# A minibinder at the surface of a DUF1653 domain-containing protein

The starting design was a helical minibinder of 68 residues, set against a DUF1653 domain-containing protein. All structures and binding outcomes described here were computed by a model, and none was measured.

Target sequence: MSNSHSTPDPSTHGAGDPLPPLPEAPVGRYRHYKGGEYEVRGVVRHSETLEPLVLYVPLYNDSGLWVRPYDMFFGTVEIDGVTQPRFARIPG

Starting design: SSYGKTFKELLIDAIKEIEEYYEEFLKTGDIELIRKKGEQFFDGDPRPRYLYRYFKKVLKFLEKLANQ

This is the structural model for those sequences.
Amino acid sequence: MSNSHSTPDPSTHGAGDPLPPLPEAPVGRYRHYKGGEYEVRGVVRHSETLEPLVLYVPLYNDSGLWVRPYDMFFGTVEIDGVTQPRFARIPG
Amino acid sequence: SSYGKTFKELLIDAIKEIEEYYEEFLKTGDIELIRKKGEQFFDGDPRPRYLYRYFKKVLKFLEKLANQ
């Protein structure tokens, strides 16, 4: 069960009952824990599963736009016993 | 670095990485090390993640062998 229900979400004030609201994501630049940099463009809904997906683009190639599950993108990883964000927001 | 590689070359690199996990398992039996390596290898650049499910199948097979 996804448990982000306490988070304020501007889309919930007018959203229809059968469609879960999309979570928000700060747009801008992020760094993956392996060092690659990305730009987050927003959050989209998978048309078959309704799963929220982060829409993003790698800044180190020209492969264009990609999606990744929201909870994965904004989740954490454990590297050598240290828990850290998978993608951390950075200036710019 | 993957920055100058074609998509096909990236997939070949991912296949080679996964194939090395068989050899590493035979040498060490250390399934947790292999899991960490593969999760980190596939966690970044989205292009080779096309083969992430294949990695997970290989990992599951090796896990069964390690638990005998």

The binder met the target through its second helix, its third helix and the loop between them. Binder Gln40 and Phe41 lay by target Tyr33 and Lys34, while binder Asp43 reached target His32, Arg68 and Arg86. Further along, binder Asp45 touched target Tyr60, binder Pro46 and Arg47 rested on target Trp66, and binder Arg49 lay beside target Arg68. Each round edited the best binder so far, called the current lead.

## The binder loop and its flanking helices

Round 1 combined Asp45→Glu in the loop with Arg47→Tyr in the third helix. Asp45 had touched target Tyr60, and Arg47 had lain against target Asn61, Ser63 and Trp66. With these edits, the binder was expected to bind far less tightly than the current lead. The model found no reliable placement for it, so contacts could not explain the loss.

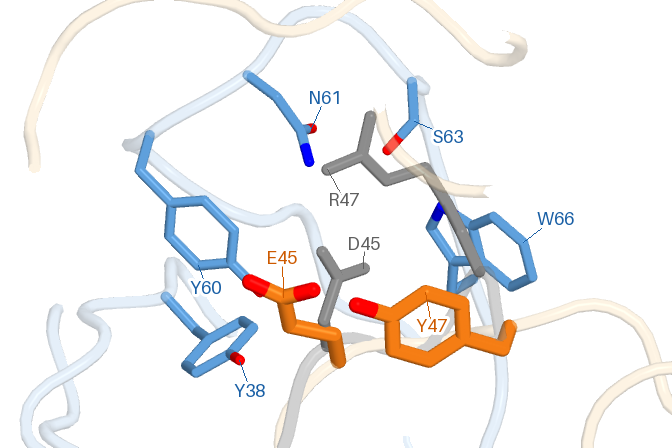
Asp45→Glu and Arg47→Tyr, with old side chains in gray, new ones in orange, and target residues including Tyr60 and Trp66 in blue. These views use one predicted model apiece and draw its polar contacts as dashes; the text goes by what most predictions agree on, which may be fewer bonds.

Round 2 paired Asp45→Ser, beside target Tyr60, with Arg49→His in the third helix. Arg49 had packed against target Arg68 despite their shared positive charge. The model suggested that the pair severely hindered recognition of the target. No dependable pose emerged, and any relief of charge repulsion was apparently outweighed.

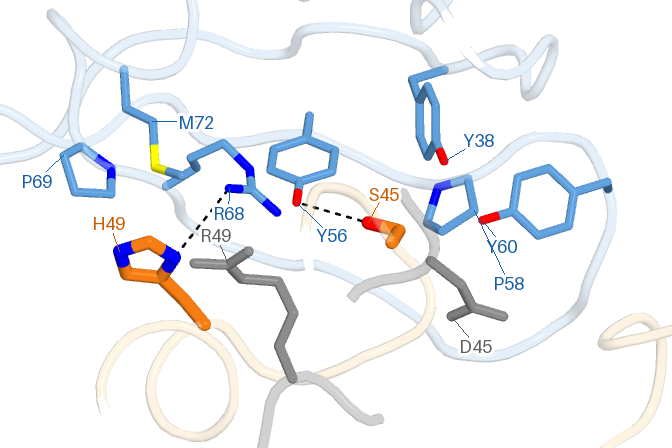
Asp45→Ser and Arg49→His near target Tyr60, Arg68 and Met72.

Round 3 made Gln40→Lys and Phe41→His in the second helix, along with Arg47→Tyr by target Trp66. Gln40 had touched target Tyr33 and Ile79, and both Gln40 and Phe41 had made backbone hydrogen bonds to target Lys34. Introduced together, the edits were a large predicted setback. The placement was uncertain, and although a new lysine might have repelled target Lys34, no edit could be singled out.

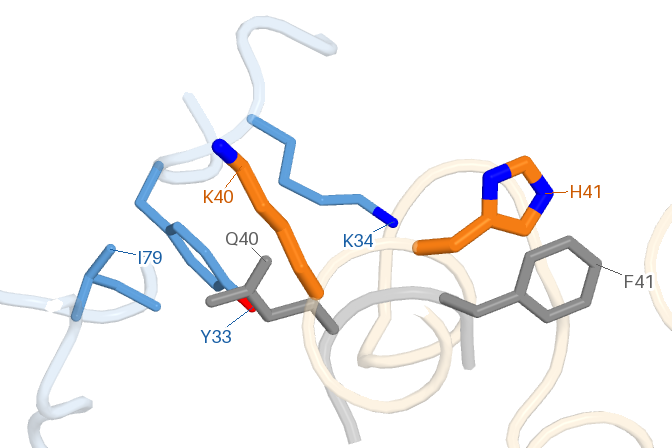
Gln40→Lys and Phe41→His near target Tyr33, Lys34 and Ile79.

Round 4 tried Gln40→Glu by target Tyr33, Asp43→Asn in the loop, and Asp45→Phe by target Tyr60. Asp43 had hydrogen-bonded to target His32 and Tyr33 and formed salt bridges with target Arg68 and Arg86. With these swapped in, the design ended up a much weaker predicted binder, without a trustworthy pose. Neutral asparagine cannot form salt bridges, which was one plausible cost.

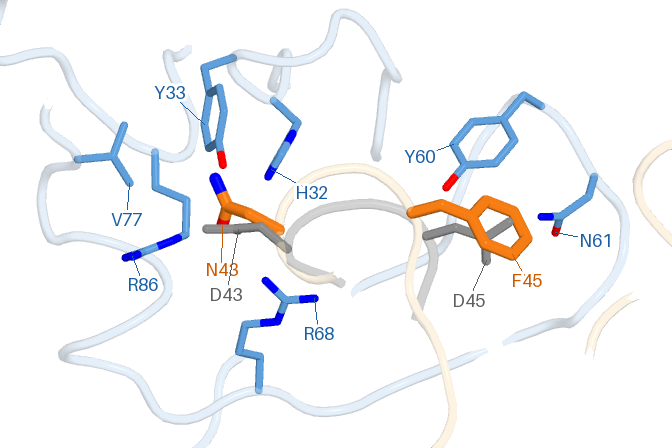
Asp43→Asn and Asp45→Phe, laid onto the earlier design's pose, near target His32, Tyr60, Arg68 and Arg86.

Round 5 combined Tyr21→Leu in the first helix with Gln40→His. Tyr21 had made no lasting target contact, while Gln40 had rested on target Tyr33 and Ile79. Computed binding was better than that of the current lead, and both edits were carried forward.

Binder His40 kept the backbone bond to target Lys34, packed against target Tyr33 and Lys34, and hydrogen-bonded to that tyrosine, which lost its bond to binder Asp43. Histidine's flat, polar ring probably suited a tyrosine neighbour. Binder Leu21 stayed off the interface, though an indirect contribution remained possible.

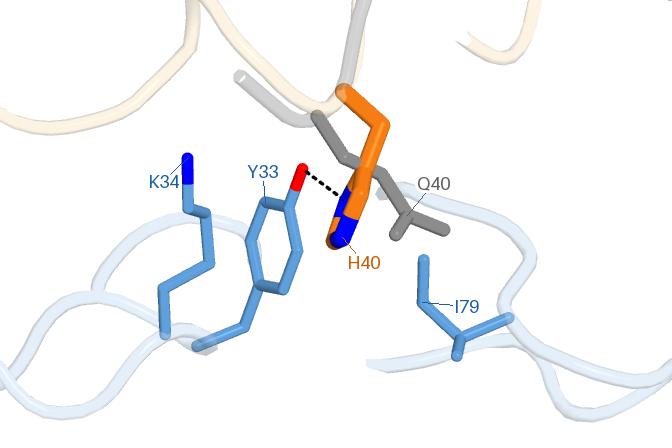
Gln40→His near target Tyr33, Lys34 and Ile79.

## The side facing target Tyr60 and Trp66

Round 6 applied Glu19→Ile, Asp45→Glu and Arg47→Tyr. Glu19, in the first helix, had no persistent target contact; the other two had touched target Tyr60 and the Trp66 patch, respectively. With these edits, the binder was expected to bind much less tightly. It could not be placed reliably, leaving the cause open.

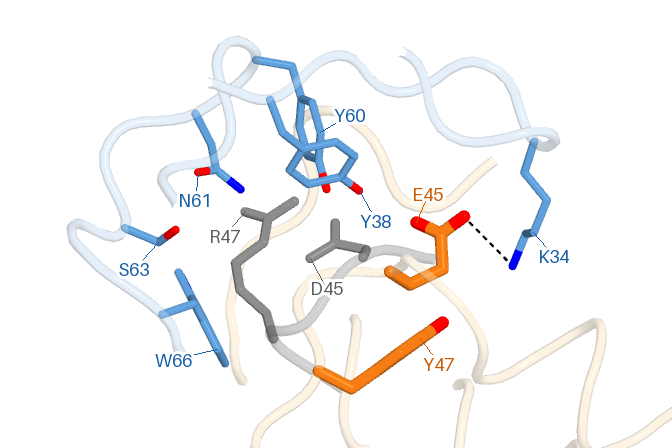
Asp45→Glu and Arg47→Tyr near target Tyr60, Asn61, Ser63 and Trp66.

Round 7 joined Glu23→Lys, at a first-helix position without steady target contact, to Asp45→Glu beside target Tyr60. According to the model, this greatly hindered recognition, and no convincing pose remained. Glutamate keeps aspartate's charge but reaches further, which may have fitted this version of the loop poorly. The charge reversal at binder position 23 could also have mattered.

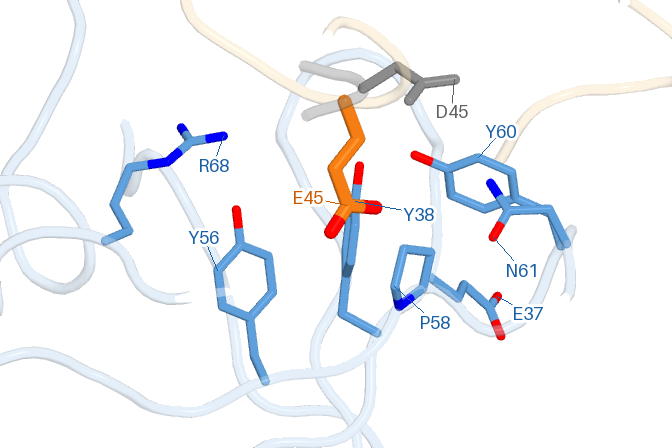
Asp45→Glu, laid onto the earlier design's pose, near target Tyr38, Pro58 and Tyr60.

Round 8 made Arg47→Thr and Arg49→Asp, replacing arginines that had leaned on target Trp66 and Arg68, respectively. In this binder, the pair was a major setback for predicted binding, and the pose was unresolved. An acid might have attracted target Arg68, but shortening both side chains may have cost too much packing.

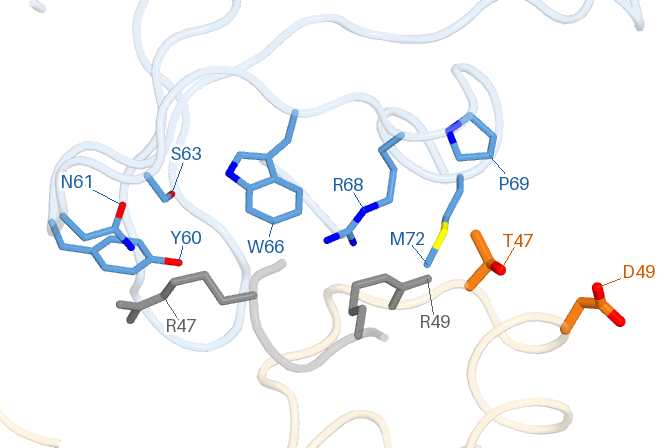
Arg47→Thr and Arg49→Asp, laid onto the earlier design's pose, near target Trp66, Arg68 and Met72.

Round 9 combined Asp45→Ala with Arg47→Thr, at positions that had covered target Tyr60, Asn61, Ser63 and Trp66. Swapping them in left a far weaker binder in the model, with no settled placement. The smaller side chains may have left this surface poorly covered.

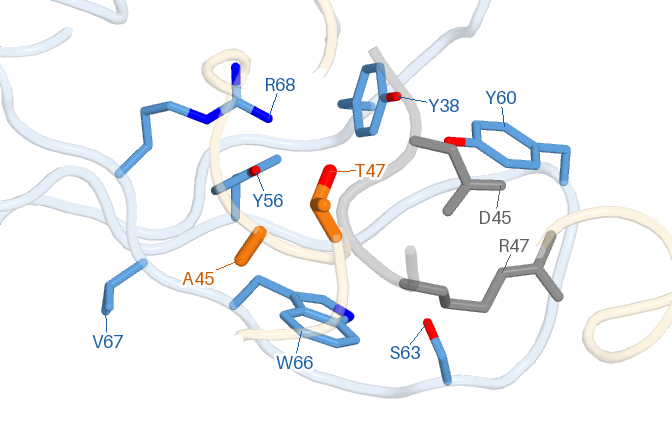
Asp45→Ala and Arg47→Thr, laid onto the earlier design's pose, near target Tyr60, Ser63 and Trp66.

Round 10 applied just Asp45→Glu and Arg47→Tyr, again changing the residues against target Tyr60 and Trp66. Predicted binding was far worse than that of the current lead, and no reliable pose was found. The Glu19→Ile edit was therefore not needed for a loss like that in round 6.

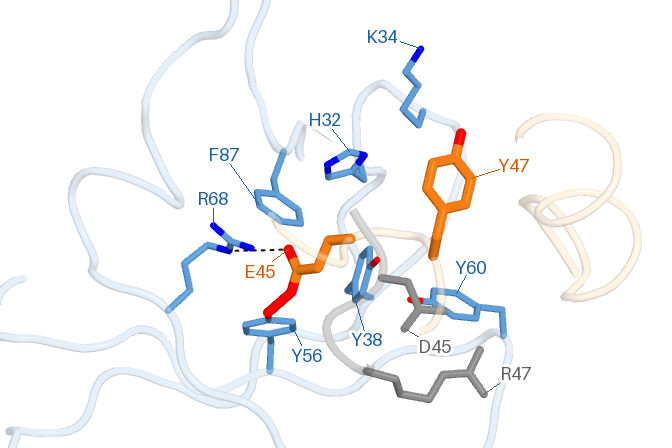
Asp45→Glu and Arg47→Tyr with target Tyr38, Tyr56, Tyr60 and Arg68.

Round 11 applied Asp45→Glu, Arg47→Tyr and Pro48→Met. The first two positions had faced target Tyr60 and Trp66, whereas Pro48, in the third helix, had no steady target contact. With these edits, the binder was expected to bind more tightly, and it became the current lead.

Binder Glu45 rested on target Tyr60, and binder Tyr47 on target Trp66, a pairing of aromatic rings. Binder Tyr3 gained packing against target Gly35 and hydrogen bonds to the backbone of target Lys34 and Gly36. Only Pro48→Met separated this variant from round 10, so it made the difference in this setting, although the methionine had no lasting target contact itself. Proline restricts the backbone, and replacing it may have let the binder settle differently.

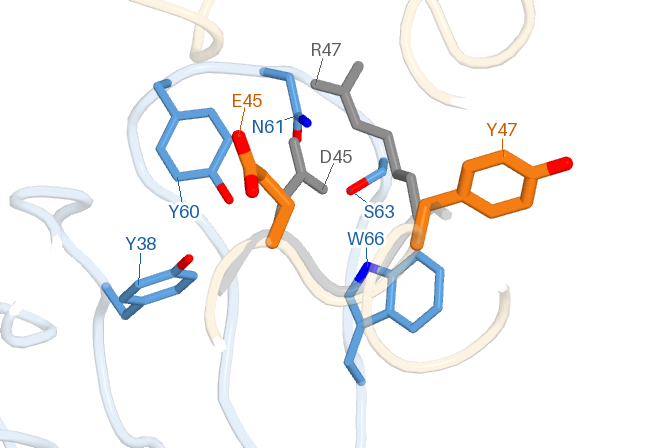
Arg47→Tyr and Asp45→Glu near target Tyr38, Tyr60 and Trp66.

## Around target Lys34, Tyr60 and Arg68

Round 12 made Gly44→Thr and Glu45→His in the loop. Gly44 had only grazed target His32, Lys34, Tyr38 and Arg68, and Glu45 had touched target Tyr60. The model indicated that the edits strongly hindered recognition, and it offered no dependable pose. Branched threonine may have crowded the turn, though the histidine could equally have contributed.

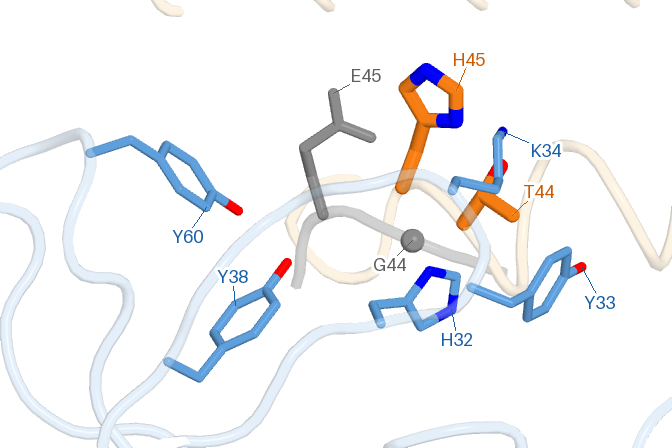
Gly44→Thr and Glu45→His, laid onto the earlier design's pose, near target His32, Lys34, Tyr38 and Tyr60.

Round 13 paired Phe41→Tyr with Arg49→Lys. Phe41 had made a backbone hydrogen bond to target Lys34, and Arg49 had lain against target Arg68 and Met72. Introduced into this binder, the edits were a large computed setback. Both were chemically conservative, and without a credible pose the loss went unexplained.

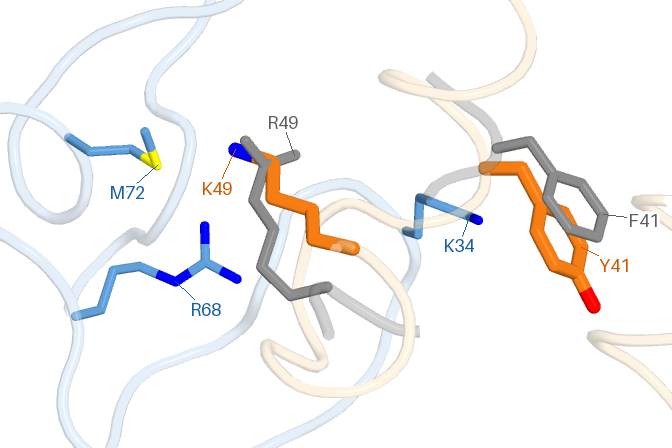
Arg49→Lys and Phe41→Tyr near target Lys34, Arg68 and Met72.

Round 14 combined Tyr3→Asp, His40→Glu and Gly44→Ser. Tyr3, in a loop near the binder's start, had covered target Lys34, Gly35, Gly36 and Tyr60. His40 had engaged target Tyr33 and Lys34, and Gly44 had made only glancing contact. With these swapped in, the design ended up a far weaker predicted binder.

Binder Asp3 merely brushed target Tyr60, and binder Glu40 traded the histidine's contacts for target Ile79. Binder Ser44 touched target Lys34 and made a backbone hydrogen bond to target Tyr38, while binder Asp43 and Glu45 gained hydrogen bonds to target Tyr33 and Tyr60, respectively. These gains apparently could not offset the loss of both rings.

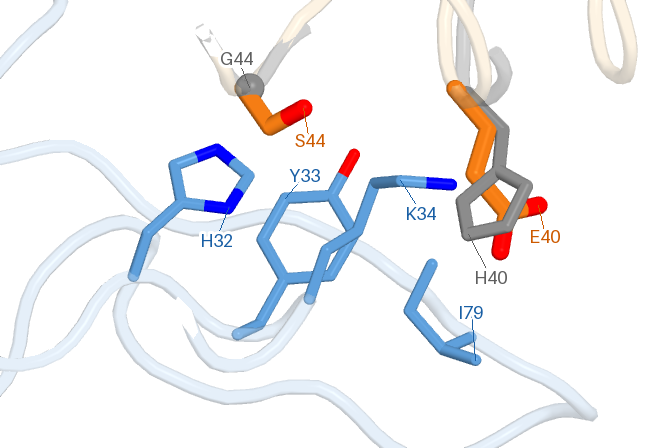
His40→Glu and Gly44→Ser near target His32, Tyr33, Lys34 and Ile79.

Round 15 tried Tyr3→His and Asp43→Glu. Tyr3 had hydrogen-bonded to the backbone of target Lys34 and Gly36, and Asp43 had sat among target His32, Tyr33, Arg68 and Arg86. Modelled binding was much worse than that of the current lead, with no secure placement. The longer acid may have overshot its partners, or the smaller ring fallen short of the target backbone.

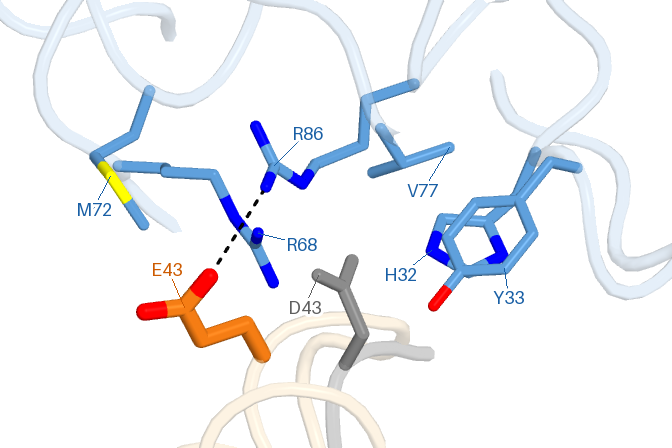
Asp43→Glu near target His32, Tyr33, Arg68 and Arg86.

Round 16 combined Leu11→Glu in the first helix with Glu45→Asp. Leu11 had no persistent target contact, and Glu45 had rested on target Tyr60. With these edits, the binder was expected to bind more tightly, and both were kept.

The restored binder Asp45 packed against target Tyr60 and hydrogen-bonded to it, and binder Phe7 gained contact with target Trp66. Binder Tyr3 lost its bond to target Lys34, and binder Pro46 its contact with target Tyr56. The shorter acid may have fitted better, but binder Glu11, though off the interface, could have shared the credit.

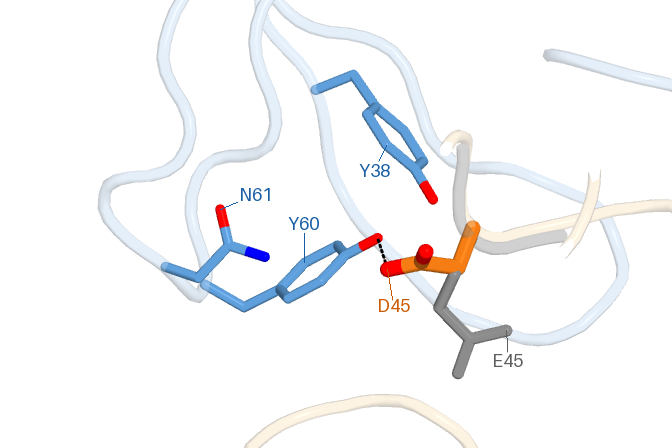
Glu45→Asp near target Tyr38, Tyr60 and Asn61.

Round 17 made Gly44→Leu and Arg49→Ala. Gly44 had formed a backbone hydrogen bond to target Arg68, and Arg49 had packed against target Arg68 and Met72. The model suggested that the pair sharply hindered recognition.

Binder Leu44 touched target Lys34 instead, and binder Ala49 scarcely reached target Arg68. Binder Asp43 gained hydrogen bonds to target Tyr33 and Lys34 but lost packing against target His32 and its backbone bond to target Arg68. Binder Phe7 also left target Ser63. Added bulk in the loop and a shorter side chain in the helix probably loosened the fit around target Arg68.

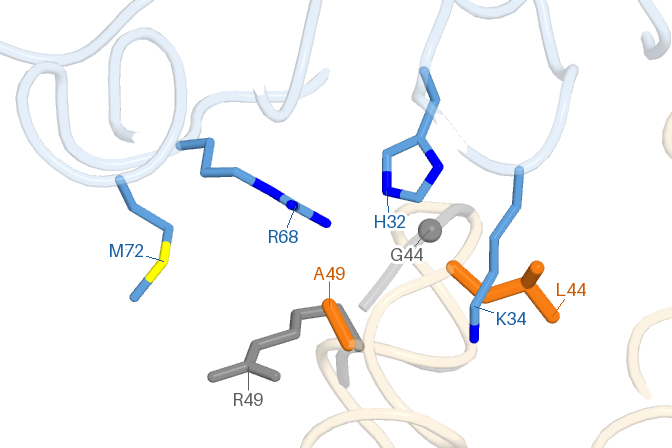
Gly44→Leu and Arg49→Ala near target His32, Lys34, Arg68 and Met72.

## The interface as a whole

The best design came from round 16 and differed from the start by Leu11→Glu, Tyr21→Leu, Gln40→His, Arg47→Tyr and Pro48→Met. Its predicted binding was far better than the starting design's, and its interface was modelled with confidence.

Final design: SSYGKTFKELEIDAIKEIEELYEEFLKTGDIELIRKKGEHFFDGDPYMRYLYRYFKKVLKFLEKLANQ

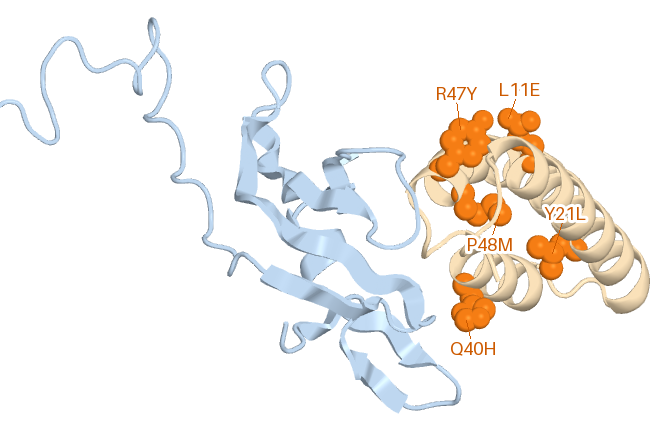
The whole final complex, with the target in pale blue, the binder in pale orange, and side chains that differ from the start as orange spheres.

The predictions favored a binder loop of short side chains: Asp43 against target His32 and Arg86, Gly44 bonding through its backbone to target Arg68, and Asp45 at target Tyr60. Around it they favored rings, with binder His40 at target Tyr33, binder Tyr3 along target Lys34 to Gly36, and binder Phe7, Pro46 and Tyr47 on target Trp66. Binder Phe41 supplied a backbone bond to target Lys34, and the long binder Arg49 reached target Arg68 and Met72 despite the like charge.

The predictions disfavored variants that enlarged binder Gly44 or replaced binder Tyr3, Phe41, Asp43 or Arg49, although each of these edits came with others. They also disfavored binder Glu45 with Tyr47 while Pro48 remained, yet favored the same pair with Met48, so the best choice at a contact position could depend on a neighbour outside the interface.